# Fitting a helical minibinder to a histidine kinase surface

A surface of β-strands and loops offers a binder two kinds of chemistry at once: greasy and aromatic side chains to bury, and polar groups that give up water only at a price. That is the problem posed by this site on a histidine kinase from Nitrospinota, where the sequence may represent a single domain.

The target sequence is: MVLKDNLGVIDTFKGAHHNHQTPDLPNTESANYRPNYIVSMLLDRANRLWIGTWGGGLSLFDPETKVFRNFTVQDDLRGNYILALKEGPDGNLWIGSNKGLIRFDGSHFLNISKTNGLIGDFVFSIEFDRDNFLWVGGHHGMTQLKIDPLSGDLFRLE

The starting binder, with 85 residues in four helices, is: GITDEELEEALEKVADDNGDEASVIEVLALLQGGESIEDVFKRFIEELKDIEKQVDDDNPDMKEIIRHQIRQLEEELKRYQEKNS

The predicted pose of the binder on its target:
Amino acid sequence: MVLKDNLGVIDTFKGAHHNHQTPDLPNTESANYRPNYIVSMLLDRANRLWIGTWGGGLSLFDPETKVFRNFTVQDDLRGNYILALKEGPDGNLWIGSNKGLIRFDGSHFLNISKTNGLIGDFVFSIEFDRDNFLWVGGHHGMTQLKIDPLSGDLFRLE
Amino acid sequence: GITDEELEEALEKVADDNGDEASVIEVLALLQGGESIEDVFKRFIEELKDIEKQVDDDNPDMKEIIRHQIRQLEEELKRYQEKNS
Repeated sequence: MVLKDNLGVIDTFKGAHHNHQTPDLPNTESANYRPNYIVSMLLDRANRLWIGTWGGGLSLFDPETKVFRNFTVQDDLRGNYILALKEGPDGNLWIGSNKGLIRFDGSHFLNISKTNGLIGDFVFSIEFDRDNFLWVGGHHGMTQLKIDPLSGDLFRLE
Repeated sequence: GITDEELEEALEKVADDNGDEASVIEVLALLQGGESIEDVFKRFIEELKDIEKQVDDDNPDMKEIIRHQIRQLEEELKRYQEKNS
């Protein structure tokens, strides 16, 4: 399914001729939704542009290849409100969403929520400090996490 | 405090009230038209600043979320400028 309400036809994008992704449309019955209203952007170390939207999920644009991809709940991105984007020292993309903290390794989304120890699921602040500690915050408060450097597992600190 | 569902509804309303001006397709069109990544960041920072001004003062949680989004974009722009200076 092509996302038509805000993106138009993706094939109008010059240079994008590999790995076309069909974005999901949000559930329009429940909201006056505008899926591609941009609120966050990040240029990663590989010079790719990540774009976060309110309700349209996560988009990736590579200016070298001109390839565009959109990620939504059909791609296991659990939150379509992308409130924070950070490139971690681990080389992964870290995403604050309305459904928790998300880590993307280039292939898989790891979704981290209150059931994993966050104080709240609405995450709009991600800050890394030294030694792979990160602070995750939202309107519910702050959680400090540490990343196990071998397994990539997260565990909450007091 | 505000529930997560109430906050989602507030975000949707701000997006609805401000039209389609900051879509991903607009980012792609600007880059195709020769705008730099730096200018794209600057444009969306200014759009969010305008939206923050339009949000009612009785929505302080929404204003704070928008201000945080602006701050994050400004930090990314600064990082980009320092990397490319």

All structures and binding outcomes here are computational estimates, and none has been measured. In each round a script mutates the best design so far, which I call the template. Mutated positions always belong to the binder.

## Round 1: asparagine in place of Leu11, tyrosine in place of Ala22

The predicted effect of Asn11 and Tyr22 on binding is negative, so the template stays. Leu11, in helix 1, lies against the target's Trp54, Tyr81 and Phe122, whereas asparagine keeps only Trp54, to which it hydrogen-bonds. Loop residue 22 loses its contact with target Tyr37, and the binder shifts. A polar amide probably suits the aromatic cluster poorly, though either mutation could be responsible.

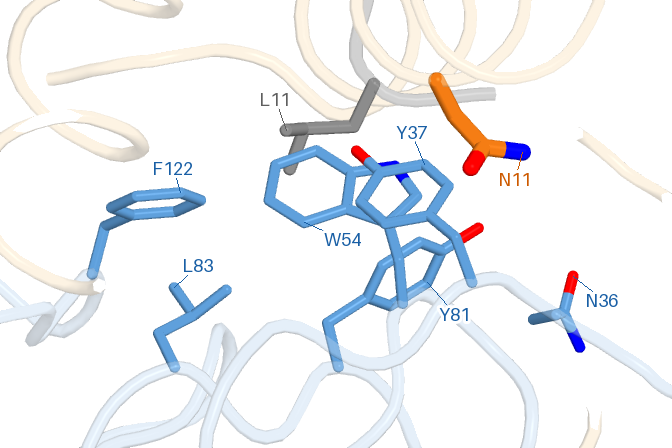
Asparagine in place of Leu11 near target Trp54, Tyr81 and Phe122, with the old side chain gray, the new one orange and target residues blue. Only one of the repeated predictions is pictured each time, with dashes for its possible hydrogen bonds; the text goes by what most predictions agree on, which may be fewer bonds.

## Round 2: valine in place of Gly19

The Val19 variant is expected to be better able to bind the target, and it becomes the template. Glycine, in the loop after helix 1, only grazes target Tyr37. Valine rests against target Asn36, and the binder's Ile65 gains contact with target Trp54. The branched side chain plausibly adds buried surface while restraining a flexible loop.

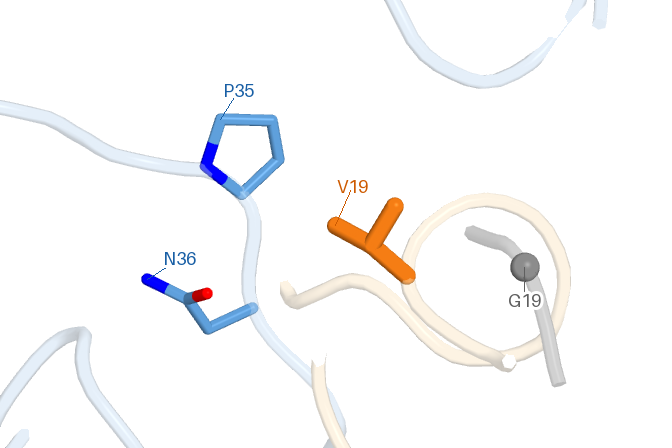
Valine in place of Gly19 near target Pro35 and Asn36, with the old binder laid onto the new pose.

## Round 3: aspartate in place of Glu12, alanine in place of Gln69, asparagine in place of Gln72

Set against the template, this triple variant is predicted to be an equivalent binder, and it is not kept. In helix 1, Asp12 retains the contact with target Tyr81 and adds a hydrogen bond. In helix 4, both shortened side chains lose hydrogen bonds to the target's Leu83 backbone, and the binder's His68 loses its bond to the target's Phe124 backbone. Either those bonds contribute little or gains elsewhere offset them.

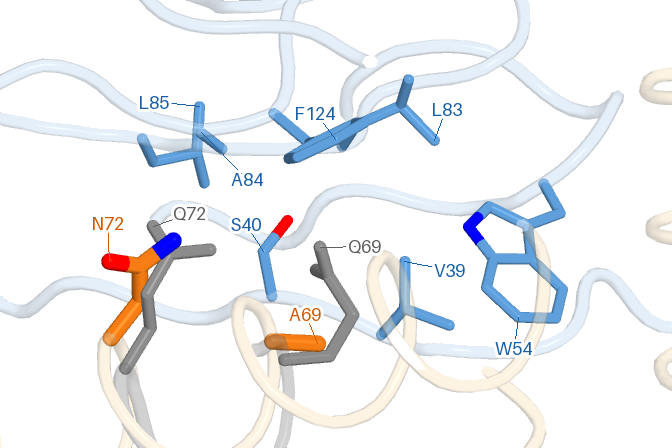
Alanine in place of Gln69 and asparagine in place of Gln72, near target Val39, Leu83, Ala84 and Phe124.

## Round 4: leucine in place of Gln32, aspartate in place of His68

With Leu32 and Asp68, predicted binding decreases, and the template stands. His68, in helix 4, lies against target Phe124 and Ser125 and bonds to the Phe124 backbone; aspartate finds no lasting partner. The binder docks differently, with helix 2 residue 32 moving from target Thr12 to Phe124. Losing the histidine ring may unseat helix 4, or the new leucine may favor another arrangement.

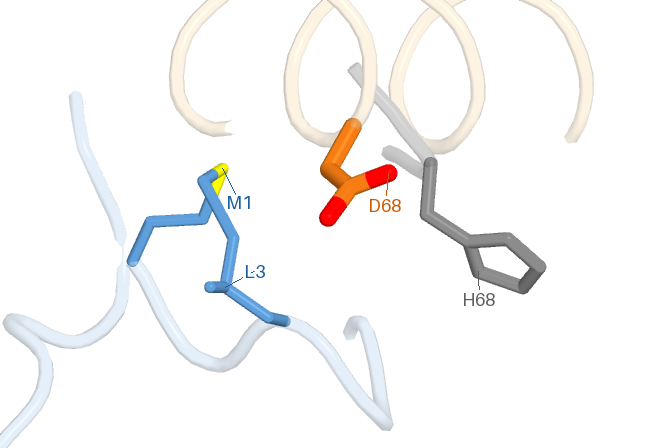
Aspartate in place of His68 near target Met1 and Leu3, with the old binder laid onto the new pose.

## Round 5: isoleucine in place of Val27, lysine in place of Leu73

Relative to the template, Ile27 and Lys73 sharply reduce modelled binding and are dropped. In helix 2, isoleucine keeps valine's contact with target Ile38 and adds Met41. In helix 4, Leu73 covers target Ser40 and Met41, while lysine only hydrogen-bonds to the Met41 backbone, and the binder slides. I suspect the cost of bringing a charge into a nonpolar patch, although the pair cannot be separated.

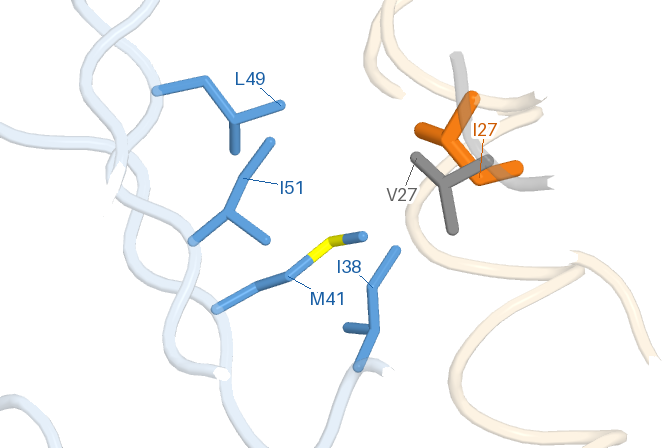
Isoleucine in place of Val27, near target Ile38, Met41, Leu49 and Ile51.

## Round 6: glutamate in place of Leu11, methionine in place of Phe41

If the binder takes on Glu11 and Met41, its engagement is predicted to be severely impaired, so neither is kept. Glutamate stays against target Trp54 and Phe122 but loses Tyr81. In helix 3, residue 41 moves from the target's own Met41 to Leu43 as the binder repositions. A carboxylate among aromatic rings is probably expensive to desolvate, which would fit round 1.

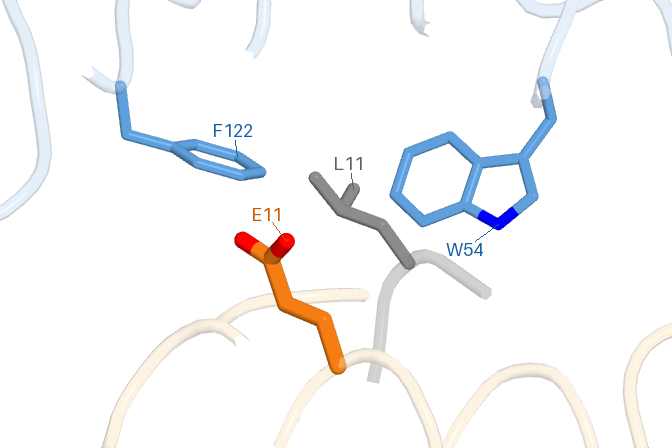
Glutamate in place of Leu11 near target Trp54 and Phe122, with the old binder laid onto the new pose.

## Round 7: isoleucine in place of Leu11

The predicted effect of Ile11 is neutral, and leucine stays. Isoleucine holds target Trp54 and Tyr81 while giving up Phe122. Taken with the asparagine and glutamate variants, this suggests that nonpolar character matters more here than exact shape.

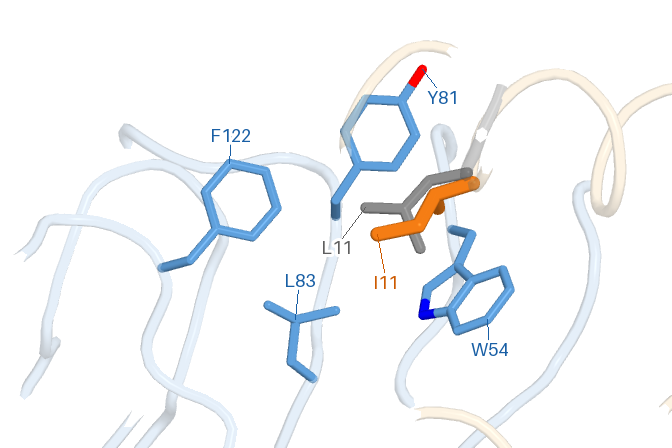
Isoleucine in place of Leu11, near target Trp54, Tyr81, Leu83 and Phe122.

## Round 8: leucine in place of Phe41, glutamine in place of Glu47

The Leu41/Gln47 variant is expected to be less able to bind and is set aside. Both positions are in helix 3. Leucine still touches target Met41, and residue 47 loses only a glancing contact with target Tyr37. The binder's Glu8 even gains a salt bridge to target Lys99, so the contacts do not explain the decline.

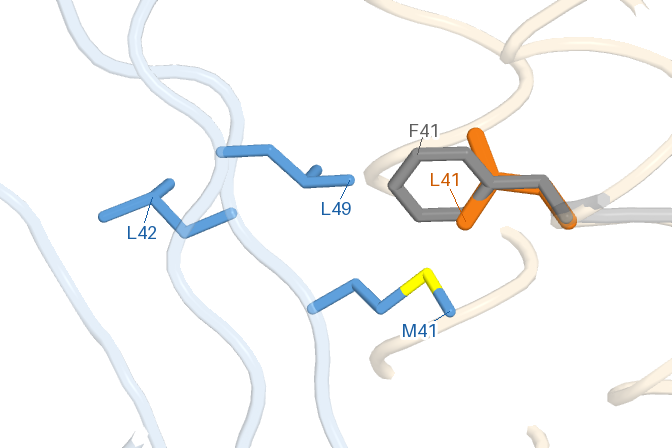
Leucine in place of Phe41, near target Met41, Leu42 and Leu49.

## Round 9: methionine in place of Asp4, glycine in place of Tyr80

Against the template, the Met4/Gly80 variant is predicted to be a far weaker binder and is discarded. Asp4, early in helix 1, hydrogen-bonds to target His139 and His140, and Tyr80, in helix 4, leans on target Leu43. The variant cannot be placed reliably, so its contacts are unknown. Methionine cannot replace the carboxylate's bonds, and glycine removes a ring and tends to loosen helices; either could matter.

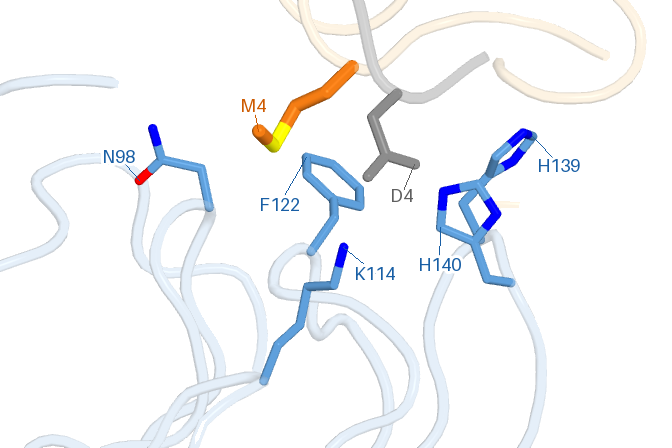
Methionine in place of Asp4, with target Asn98, Phe122, His139 and His140.

## Round 10: aspartate in place of Glu12, isoleucine in place of Leu48, arginine in place of Gln72

Computed binding falls steeply with Asp12, Ile48 and Arg72, and the template is unchanged. Asp12 again hydrogen-bonds to target Tyr81. In helix 3, Ile48 keeps target Tyr37 but loses Val39, while Arg72 bonds to the target backbone at Phe124 instead of Leu83. Since Asp12 also appears in neutral round 3, the poorer fit at 48 or the bulky charge at 72 seems the likelier cause.

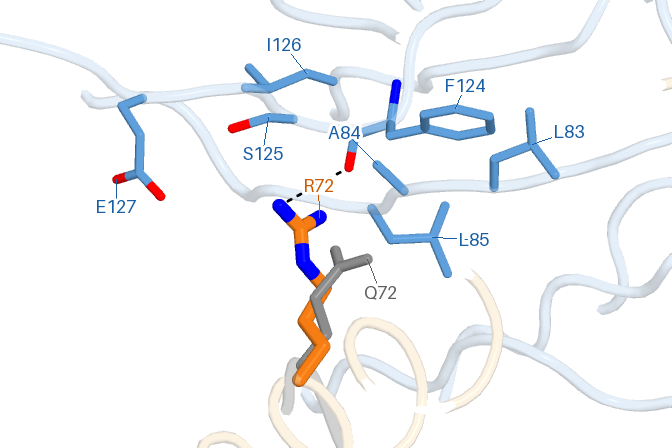
Arginine in place of Gln72, near target Leu83, Ala84, Phe124 and Glu127.

## Round 11: tyrosine in place of Glu76

Tyr76 greatly reduces modelled binding, so glutamate stays. Glu76, in helix 4, lies against target Leu42, whereas tyrosine makes no persistent contact. The binder moves, and its Leu48 loses target Val39. This mutation acts alone, and I infer that a rigid ring cannot settle where the flexible acidic side chain does.

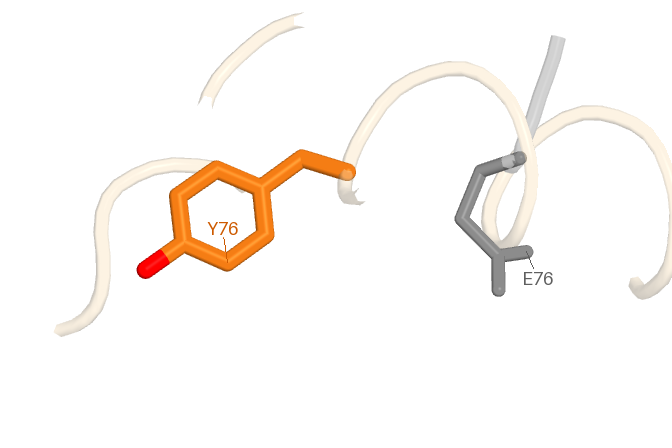
Tyrosine in place of Glu76, with the old binder laid onto the new pose and no target residue close enough to draw.

## Round 12: glutamine in place of Glu8, glycine in place of Ala22, glutamate in place of Ile25

With Gln8, Gly22 and Glu25, engagement is predicted to be enhanced, and this becomes the template. In helix 1, Gln8 keeps the hydrogen bond to target Asn98 and adds contact with Phe122. Gly22 gives up target Tyr37 but preserves a backbone-to-backbone bond with Ile38. In helix 2, Glu25 brushes target Asn36, replacing isoleucine's faint contacts. A neutral amide may sit more comfortably beside Phe122, but the three share the credit.

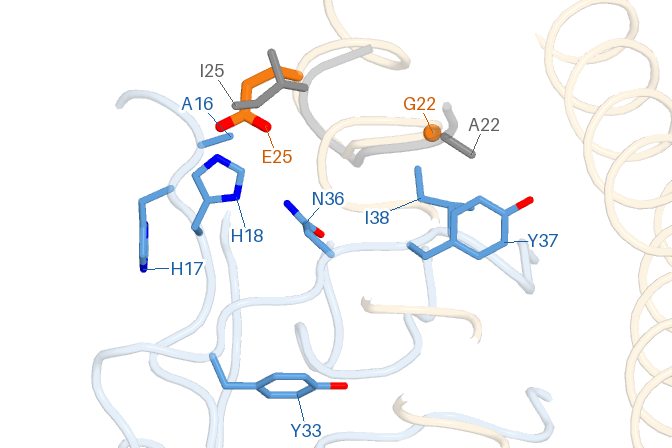
Glutamate in place of Ile25 and glycine in place of Ala22, near target Tyr33, Asn36, Tyr37 and Ile38.

## Round 13: phenylalanine in place of Asp4, aspartate in place of Glu47, arginine in place of Leu48

The predicted effect of Phe4, Asp47 and Arg48 is negative, and none is kept. Phe4 abandons the target histidines for Trp54, Tyr81, Asn98 and Phe122, and the binder's Leu11 loses Tyr81 as the complex rearranges. Asp47 has no stable contact, and Arg48 trades nonpolar contact with target Tyr37 and Val39 for a hydrogen bond to Tyr37. The new ring may be pulling helix 1 out of register.

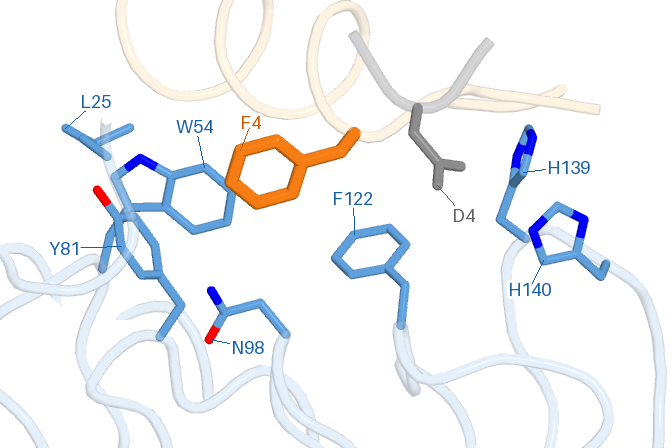
Phenylalanine in place of Asp4, with target Trp54, Tyr81, Phe122, His139 and His140.

## Round 14: proline in place of Glu12, asparagine in place of Gln72

The Pro12/Asn72 variant is expected to bind less well and is not retained. Residue 12 leaves target Tyr81 and makes a backbone hydrogen bond to Tyr37, while Asn72 loses the bond to target Leu83. The binder shifts, separating its Asp4 from both target histidines. Asn72 is tolerated in round 3, so I suspect proline of distorting helix 1.

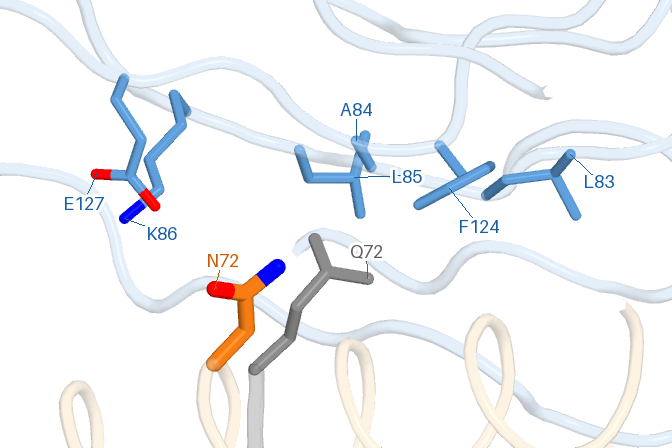
Asparagine in place of Gln72, near target Leu83, Lys86 and Glu127.

## Round 15: lysine in place of Glu12, leucine in place of Ile37, tyrosine in place of Leu48

This triple variant is predicted to be a weaker binder than the template, which stands. Lys12 only skims target Tyr81. In helix 3, Leu37 exchanges a faint contact with target Leu43 for Leu49, and Tyr48 spreads over target Tyr37, Ile38 and Val39, bonding to the backbone of Ile38 and Val39. Meanwhile the binder's Leu7 and Val24 lose target Phe124 and Ser59, respectively. Richer local contacts need not improve the whole interface.

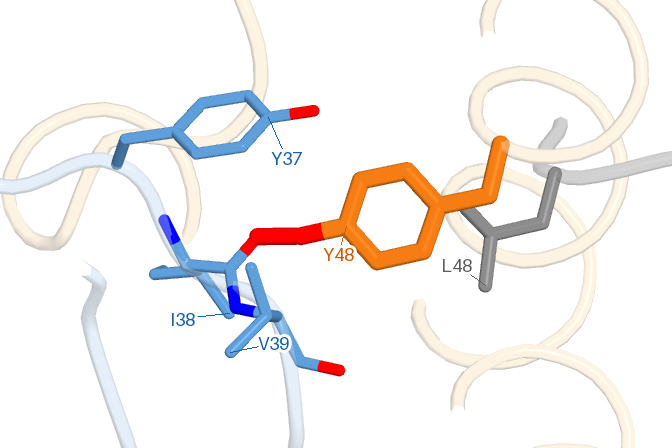
Tyrosine in place of Leu48, near target Tyr37, Ile38 and Val39.

## Round 16: serine in place of Glu12, proline in place of Asp20, lysine in place of Arg79

Computed binding drops heavily with Ser12, Pro20 and Lys79, and all are dropped. Ser12 hydrogen-bonds to target Tyr81 instead of lying against it. Neither Asp20 nor Arg79 has a regular partner, but Pro20, in the loop, meets target Tyr37, and Lys79, in helix 4, approaches the like charge of target Lys86. The binder shifts and its Gly22 loses the bond to target Ile38, perhaps because proline reshapes the loop.

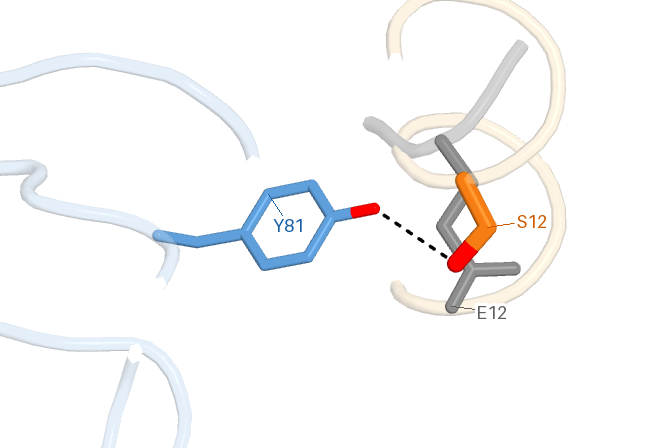
Serine in place of Glu12 near target Tyr81, with the old binder laid onto the new pose.

## Round 17: lysine in place of Asp4, tyrosine in place of Glu21

Lys4 and Tyr21 strongly reduce modelled binding, so the template holds. Lysine loses aspartate's contacts with target Phe122, His139 and His140, and loop residue 21 loses its slight touch on target Asn36 and Tyr37. As the binder moves, its Leu7, Gln8 and Leu11 also shed contacts. Asp4 appears to anchor helix 1, although it is never mutated alone.

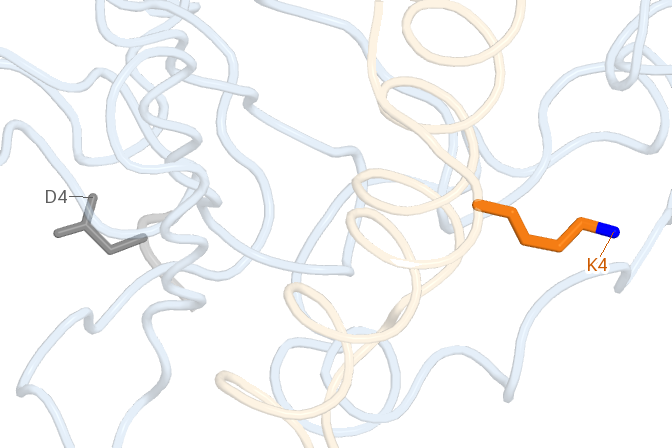
Lysine in place of Asp4, with the old binder laid onto the new pose and no target residue close enough to draw.

## Round 18: tyrosine in place of Asp16, aspartate in place of Gln32

With Tyr16 and Asp32, engagement is predicted to be enhanced, and both are carried forward. Late in helix 1, Asp16 merely grazes target Tyr33 and Pro35, whereas tyrosine settles against Pro35. Residue 32 has no consistent contact before or after. Aromatic rings pair well with proline, making Tyr16 the likelier contributor, though an indirect effect of Asp32 remains possible.

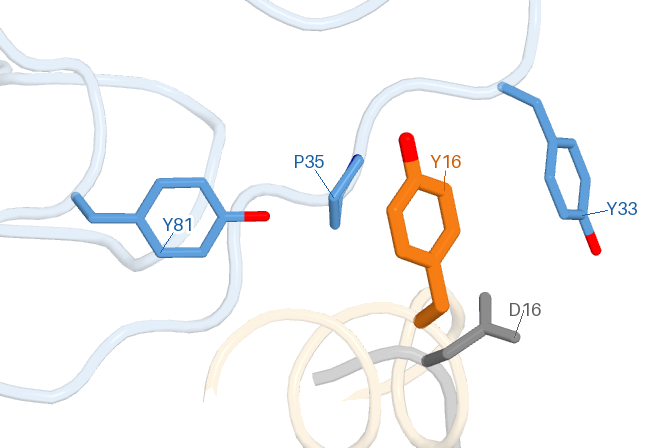
Tyrosine in place of Asp16, near target Tyr33, Pro35 and Tyr81.

## The final design and what the target wants

The round 18 design is the best overall. It carries Gln8, Tyr16, Val19, Gly22, Glu25 and Asp32, has a confidently modelled interface, and is predicted to bind far better than the start.

Its sequence is: GITDEELQEALEKVAYDNVDEGSVEEVLALLDGGESIEDVFKRFIEELKDIEKQVDDDNPDMKEIIRHQIRQLEEELKRYQEKNS

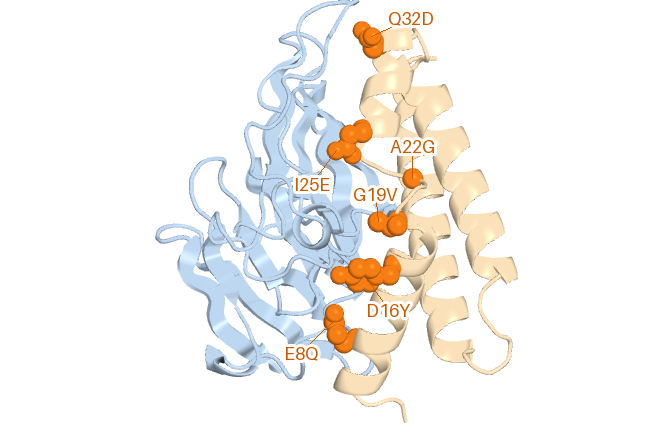
The final complex, with the target pale blue, the binder pale orange and side chains that differ from the start as orange spheres.

Along helix 1, the predictions favor aspartate at 4 for the target's His139 and His140, glutamine at 8 for Asn98, and leucine or isoleucine at 11 for the aromatic cluster around Trp54. Tyr16 and Val19 extend the binder over target Pro35, Gly22 pairs with the Ile38 backbone, and Glu25 hydrogen-bonds to Asn36.

Across the strands, the modelled interface is largely nonpolar. The binder's Val24, Val27, Leu28 and Leu31 cover target Ile38, Ile51, Phe61 and Phe68, while its Phe41, Phe44, Leu48 and Leu73 meet target Tyr37, Val39 and Met41. In helix 4, His68, Gln69 and Gln72 bond to the target backbone, though those bonds can be lost without a net predicted cost, and Glu76 and Tyr80 rest on target Leu42 and Leu43.

The clearest thing to avoid is tyrosine at 76. With less certainty, because the mutations come in groups, the predictions also disfavor polar residues at 11, lysine at 73, proline at 12 or 20, and replacing Asp4, Phe41 or Leu48. They favor adding contacts around the first loop while leaving the nonpolar center intact.